The target was tRNA 2-thiouridine synthesizing protein B from Neptunomonas.

Target sequence: MTTLHTINKPPSNAALWHSCIAALLPGDTLLIIENGVYAATHTIIAQQLSTLEEIDISFLSADLQARGLILADNNKISAVDDQQFVELACQHSKTVSWF

Starting nanobody, numbered sequentially along the chain: EVQLVESGGGLVQPGGSLRLSCAASGRTILTYVLAWYRQAPGKGRELVAGIIYYGRADYADSVKGRFTISRDNAKNTLYLQMNSLRPEDTAVYYCVAYKARDPNDLNLEEELFDYWGQGTLVTVSS

Every structure and binding outcome here was predicted by computer, and none was measured.

## Lysine 99 to leucine

The first mutant changed the binder's Lys99, in CDR3, to leucine. The lysine formed a salt bridge with target Asp56, hydrogen-bonded to Ser78 and the Ile57 backbone, and lay along Lys76 to Ser78. Leucine came out far behind the starting design in the prediction. No reliable binding mode emerged, probably because a hydrocarbon could not replace those polar bonds.

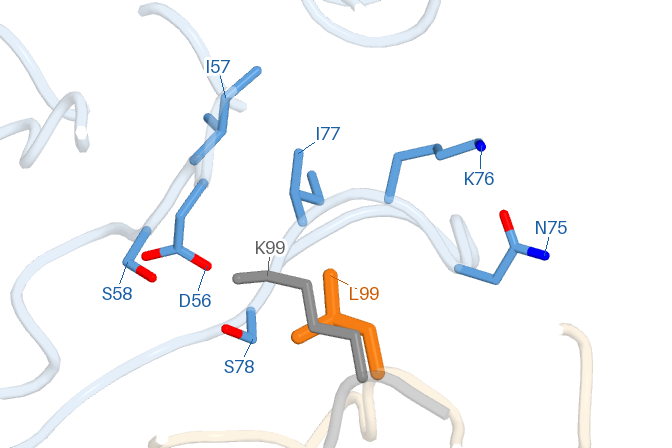
Lysine 99 (gray) to leucine (orange), overlaid on the earlier design's pose, with target residues including Asp56, Ile57 and Ser78 in blue. These views use one predicted model apiece and draw its polar contacts as dashes; the discussion ignores those that don't recur across predictions.

## Alanine 100 to aspartate

Next door, Ala100, which only grazed target Ser78, became aspartate. This mutant finished far behind in the prediction and could not be placed with confidence. A charge may have been hard to accommodate so near the target's strand.

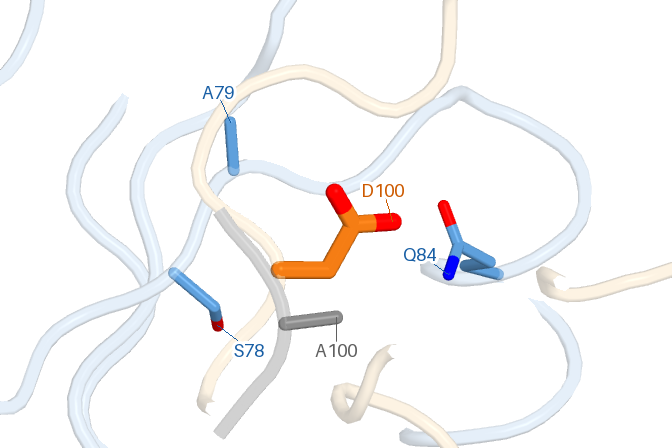
Alanine 100 to aspartate, with target Ser78, Ala79 and Gln84.

## Tyrosine 53 to asparagine

In CDR2, asparagine replaced Tyr53, which rested against target Gln84 and Glu87 and hydrogen-bonded to the latter. The prediction put the mutant behind. Its position on the target was uncertain; presumably the short amide lacked the ring's reach and surface.

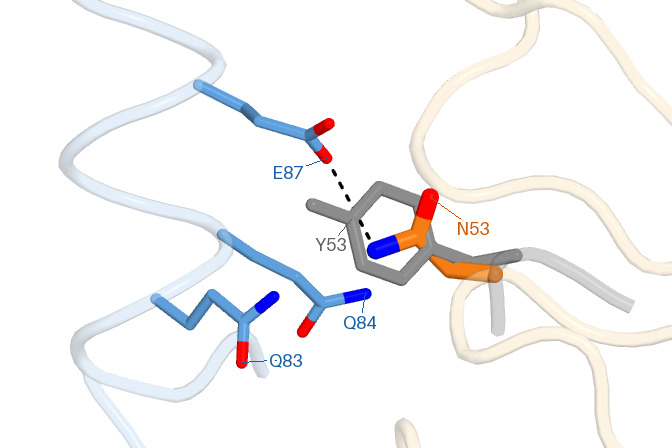
Tyrosine 53 to asparagine, with target Gln83, Gln84 and Glu87.

## Leucine 30 to isoleucine

In CDR1, Leu30 sat against the target's helical residues Gln84, Glu87, Leu88 and Gln91. Changed to isoleucine, it gave a design that came out far ahead in the prediction and became the current lead.

Isoleucine kept the same partners. Elsewhere, binder Thr31, Arg101 and Asn104 gained contacts with target Ser78, Leu71 and Gln84, respectively, while binder Lys99 and Pro103 lost some packing. Branching nearer the backbone may have seated the loop better against the helix.

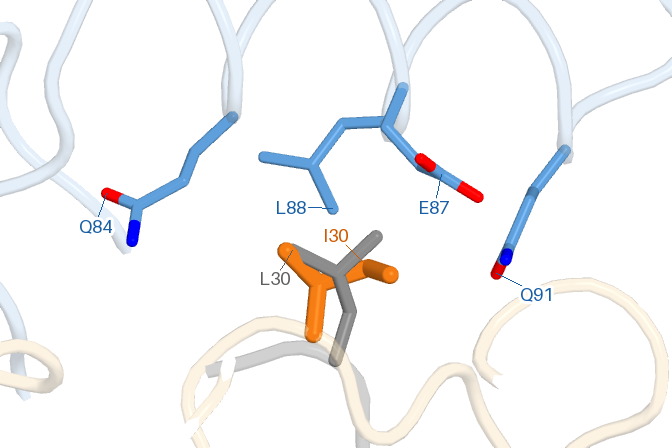
Leucine 30 to isoleucine, with target Gln84, Glu87, Leu88 and Gln91.

## Lysine 99 to isoleucine

With Ile30 carried forward, Lys99, still paired with target Asp56, became isoleucine. The mutant fell far behind the current lead in the prediction. As with leucine, no convincing complex formed, again suggesting a need for the charged tip.

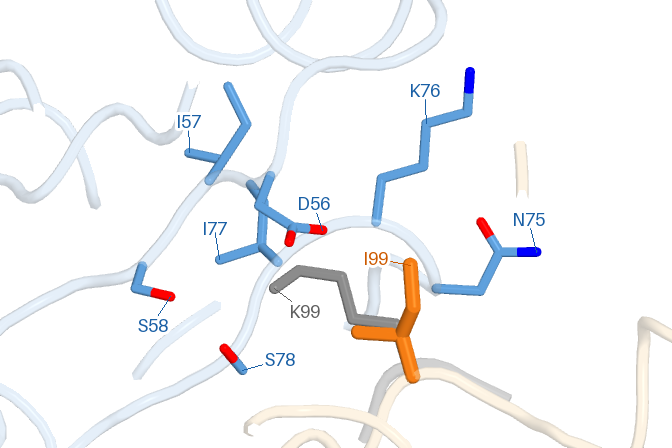
Lysine 99 to isoleucine, with target Asp56, Lys76, Ile77 and Ser78.

## Threonine 28 to tryptophan

Tryptophan took the place of CDR1's Thr28, which touched target Leu88 and hydrogen-bonded to Gln91. In the prediction, it landed far behind. The indole merely brushed Gln91, and the backbone of binder Asn73 lost its bond to that residue too. The site seemed suited to a small polar group.

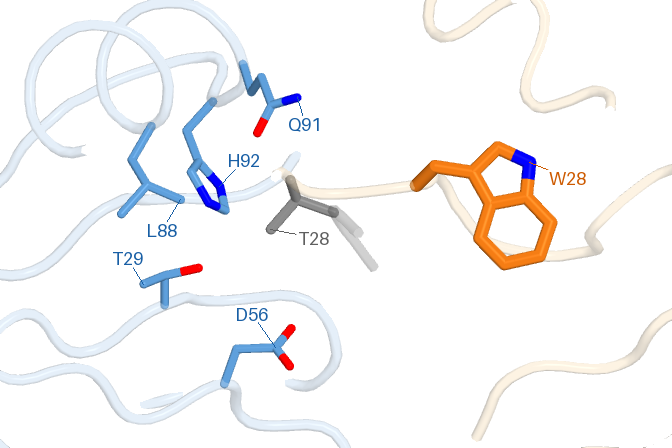
Threonine 28 to tryptophan, with target Asp56, Leu88 and Gln91.

## Threonine 31 to glutamine

Thr31, a CDR1 residue leaning on target Ser78, was mutated to glutamine. The mutant came out behind in the prediction. Glutamine hydrogen-bonded to target Ser58 and Ser78 and touched Val80, but binder Lys99 and Ala100 lost their bonds to Ser78. The longer side chain may have gained its contacts at CDR3's expense.

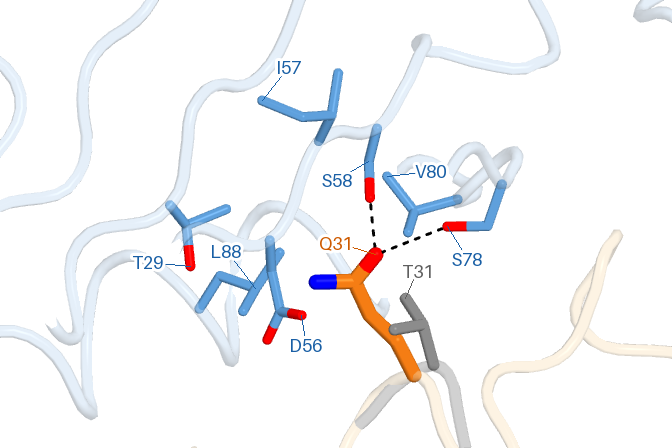
Threonine 31 to glutamine, with target Ser58, Ser78 and Val80.

## Tyrosine 98 to arginine

Arginine replaced Tyr98, a CDR3 residue with no lasting target contact. The prediction placed this mutant ahead, making it the current lead, with both Ile30 and Arg98.

Arginine had no steady partner on the target either. Other contacts shifted both ways: the binder's Ile30 backbone gained a hydrogen bond to target Gln84, for example, while binder Lys99 lost its bond to target Ser78. These shifts did not clearly explain the gain; an indirect effect on loop shape or charge was possible.

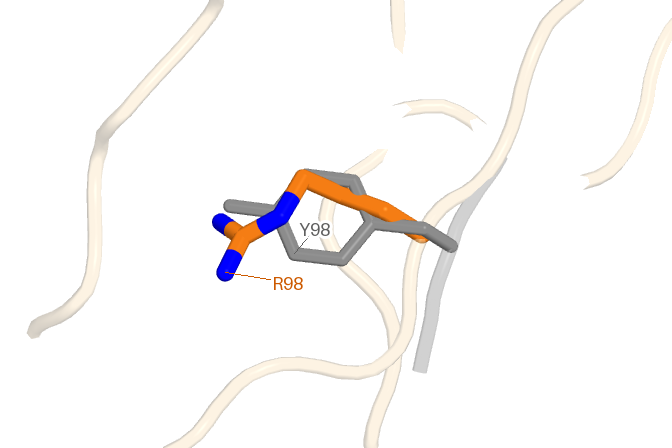
Tyrosine 98 to arginine, with no target residue near enough to draw.

## Lysine 99 to histidine

Lys99, now bridging to target Asp56 and lying along Asn75 to Ile77, became histidine. That left the design far behind in the prediction. Histidine touched target Lys76 to Ser78 and hydrogen-bonded to Ser78, but its position lost the salt bridge, and binder Ala100 and Arg101 lost backbone bonds. Like the leucine and isoleucine mutants, it pointed to a need for a long, positive side chain.

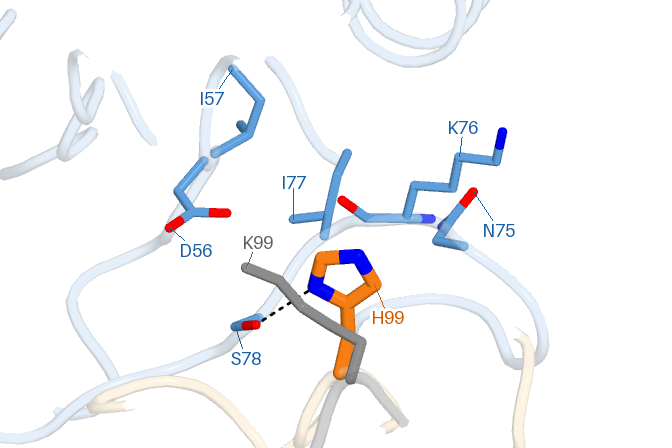
Lysine 99 to histidine, with target Asp56, Lys76, Ile77 and Ser78.

## Isoleucine 30 to leucine

Ile30, nestled against target Gln84, Glu87, Leu88 and Gln91, was changed back to leucine. The reversal came out far behind in the prediction. Leucine kept the backbone bond to Gln84 but packed against only Glu87 and Leu88, and binder Thr31 let go of target Asp56 and Ser78. Side-chain shape thus appeared to matter with or without Arg98.

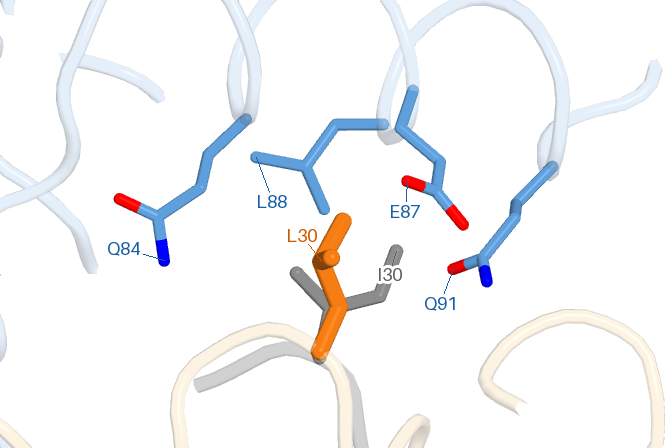
Isoleucine 30 to leucine, with target Gln84, Glu87, Leu88 and Gln91.

## Threonine 31 to arginine

In the current lead, Thr31 hydrogen-bonded to target Asp56 and touched Ser78. Mutating it to arginine put the design far behind in the prediction, with no dependable placement. Despite the acidic partner nearby, arginine was probably too large.

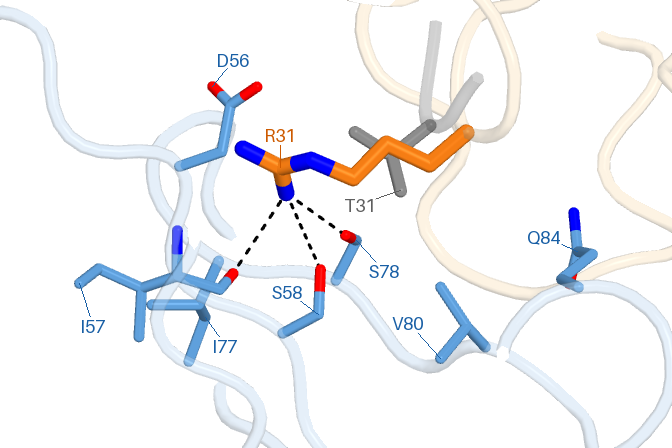
Threonine 31 to arginine, with target Asp56, Ser58 and Ser78.

## Tyrosine 54 to tryptophan

CDR2's Tyr54, which hydrogen-bonded to target Asp81 and lay against it and Gln83, became tryptophan. The prediction left this mutant far behind. Tryptophan preserved those contacts, yet binder Thr31 lost its hold on target Asp56 and Ser78. The bigger ring may have nudged the rest of the binder out of position.

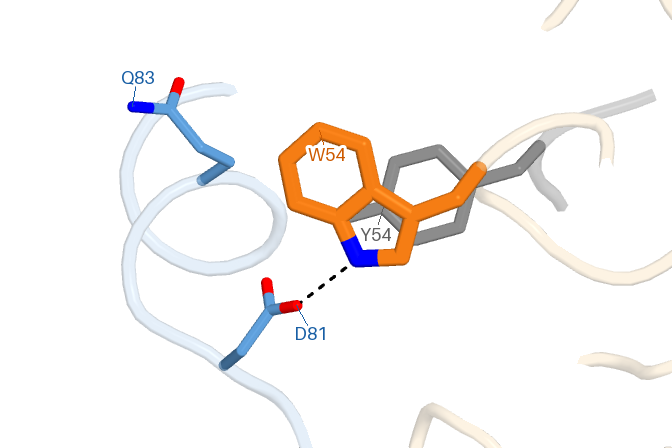
Tyrosine 54 to tryptophan, with target Asp81 and Gln83.

## Threonine 31 to tyrosine

Tyrosine was substituted for Thr31, the partner of target Asp56 and Ser78. It ended far behind in the prediction. No well-defined complex resulted, consistent with limited room beside the target's strands.

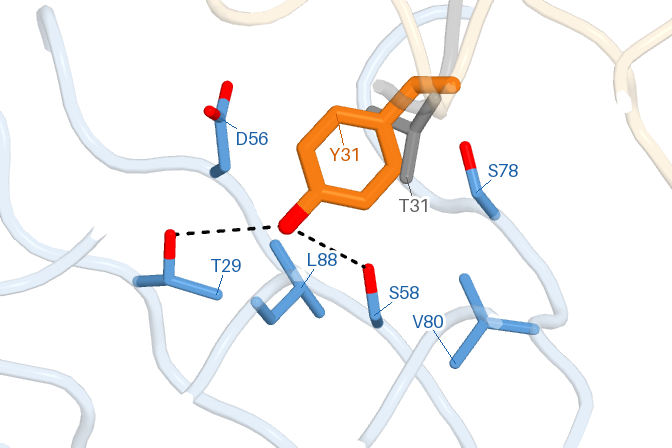
Threonine 31 to tyrosine, with target Asp56, Ser78 and Val80.

## Aspartate 102 to tyrosine

Asp102 in CDR3, which scarcely reached target Ala79, became tyrosine. This mutant came out behind in the prediction. The ring lay on Ala79 and hydrogen-bonded to the target's Leu71 backbone, with nothing lost elsewhere, so the contacts did not explain the result.

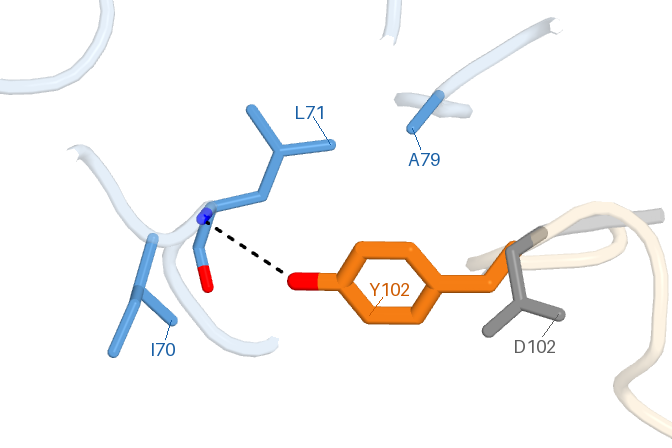
Aspartate 102 to tyrosine, with target Ile70, Leu71 and Ala79.

## Aspartate 102 to threonine

The same Asp102, at the edge of target Ala79, was then changed to threonine. The prediction again put the mutant behind. Threonine also only skimmed Ala79, and binder Arg27 lost contact with target Ile55. Both replacements removed a carboxylate, which perhaps helped to shape CDR3.

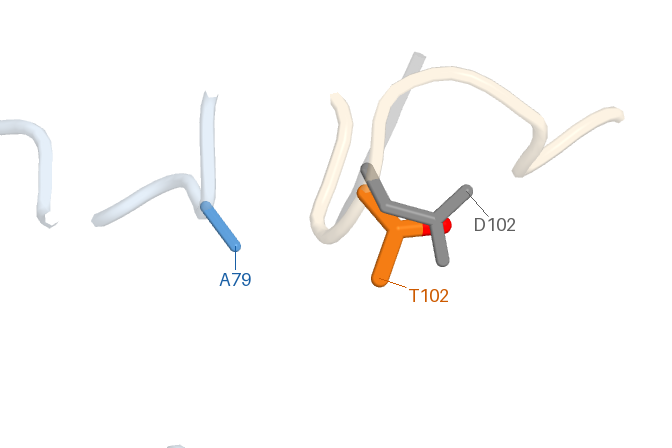
Aspartate 102 to threonine, with target Ala79.

## Tyrosine 54 to asparagine

Asparagine replaced Tyr54, the ring against target Asp81 and Gln83. The design fell behind in the prediction. Asparagine made no persistent contact, and binder Thr31, Ala100 and Arg101 lost hydrogen bonds. Together with tryptophan, it suggested that tyrosine's size suited this spot.

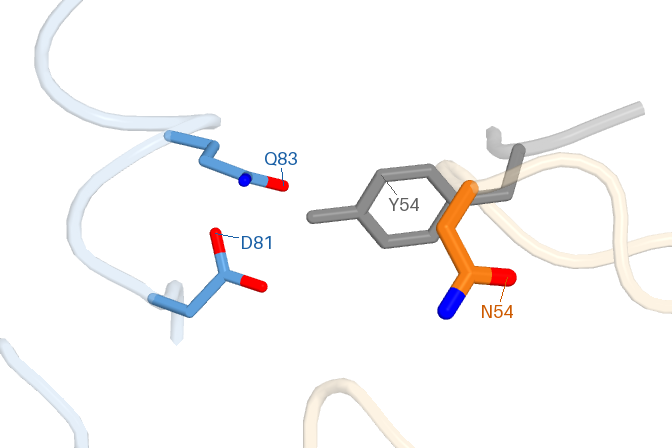
Tyrosine 54 to asparagine, with target Asp81 and Gln83.

## Threonine 31 to histidine

Thr31, bonded to target Asp56 and resting on Ser78, became histidine. In the prediction, the mutant came out far behind. Histidine touched target Asp56 and Leu88 and hydrogen-bonded to Ser58 and Ser78, but binder Ala100 lost its backbone bond to Ser78, as it had with glutamine. Every replacement here was larger than threonine, making crowding the likely common cause.

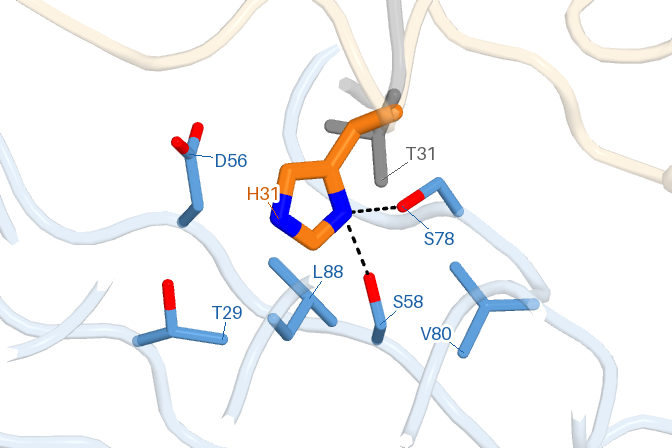
Threonine 31 to histidine, with target Asp56, Ser58, Ser78 and Leu88.

## Proline 103 to serine

Pro103 in CDR3, which contacted target Gln84, was mutated to serine. The mutant came out about level in the prediction, and the current lead was kept. Serine made only glancing contact with target Ala79, Asp81 and Gln84, so the proline's packing probably contributed little.

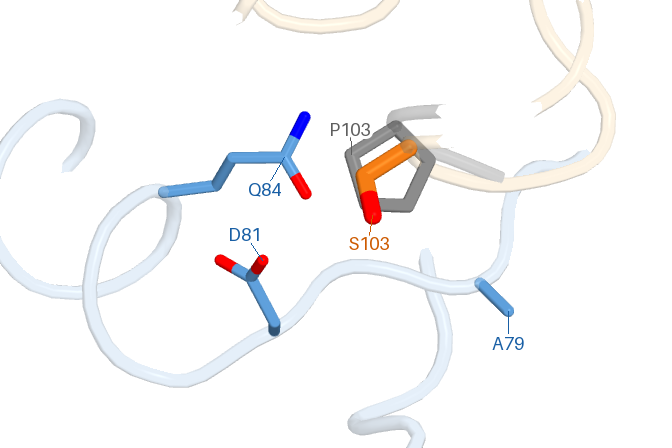
Proline 103 to serine, with target Ala79, Asp81 and Gln84.

## Tyrosine 53 to histidine

Histidine replaced Tyr53, which still lay against target Gln84 and Glu87 and hydrogen-bonded to Glu87. The prediction placed it far behind. Histidine kept those contacts and added target Gln83, but binder Thr31 lost target Asp56 and Ser78. Like asparagine, it was shorter than tyrosine, and reaching the helix may have pulled the binder out of register.

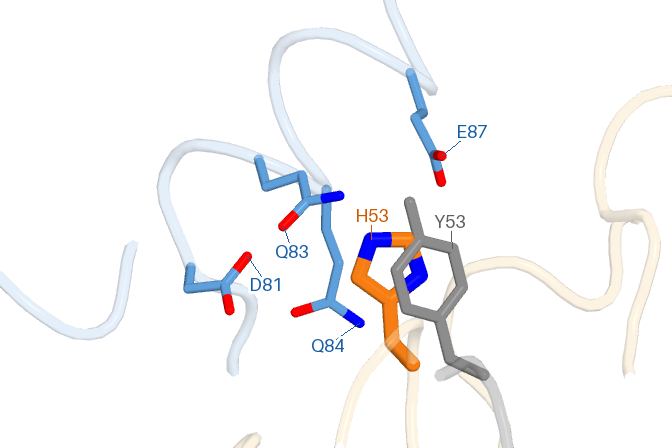
Tyrosine 53 to histidine, with target Gln83, Gln84 and Glu87.

## What the predictions favored

The best design combined leucine 30 to isoleucine with tyrosine 98 to arginine. It came out far ahead of the start in the prediction, with a moderately confident interface.

Final sequence: EVQLVESGGGLVQPGGSLRLSCAASGRTIITYVLAWYRQAPGKGRELVAGIIYYGRADYADSVKGRFTISRDNAKNTLYLQMNSLRPEDTAVYYCVARKARDPNDLNLEEELFDYWGQGTLVTVSS

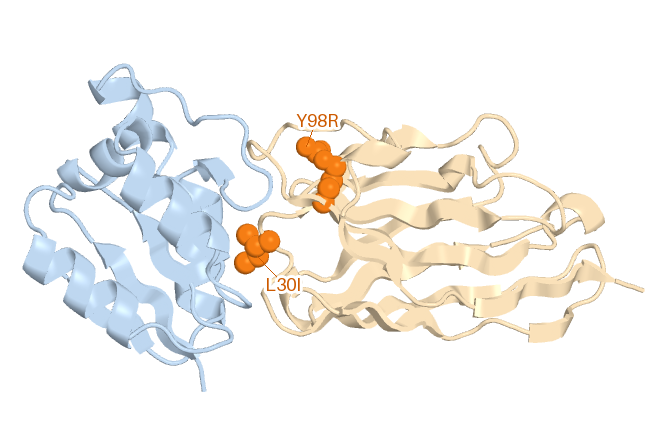
The final complex, with the target in pale blue, the binder in pale orange and the side chains that differ from the start as orange spheres.

Along the target's helix, from Gln83 to Gln91, the predictions favored a close match of shape. That meant isoleucine over leucine at binder position 30, a small threonine at 28 bonding to target Gln91, and tyrosines at 53 and 54 reaching target Glu87 and Asp81.

At the target's strands, they favored binder Lys99 paired with target Asp56, a compact Thr31 beside it, and a small, uncharged Ala100. The backbones of binder Ala100 and Arg101 bonded to target Ser78 and Ala79. Outside the main contacts, the binder did better with Arg98 and with Asp102 retained, while position 103 tolerated serine.

The predictions argued against adding bulk at binder positions 28 and 31, removing the charge at 99, putting aspartate at 100, or resizing the tyrosines at 53 and 54. Extra contacts at a mutated residue were a poor guide, particularly when its neighbors lost theirs.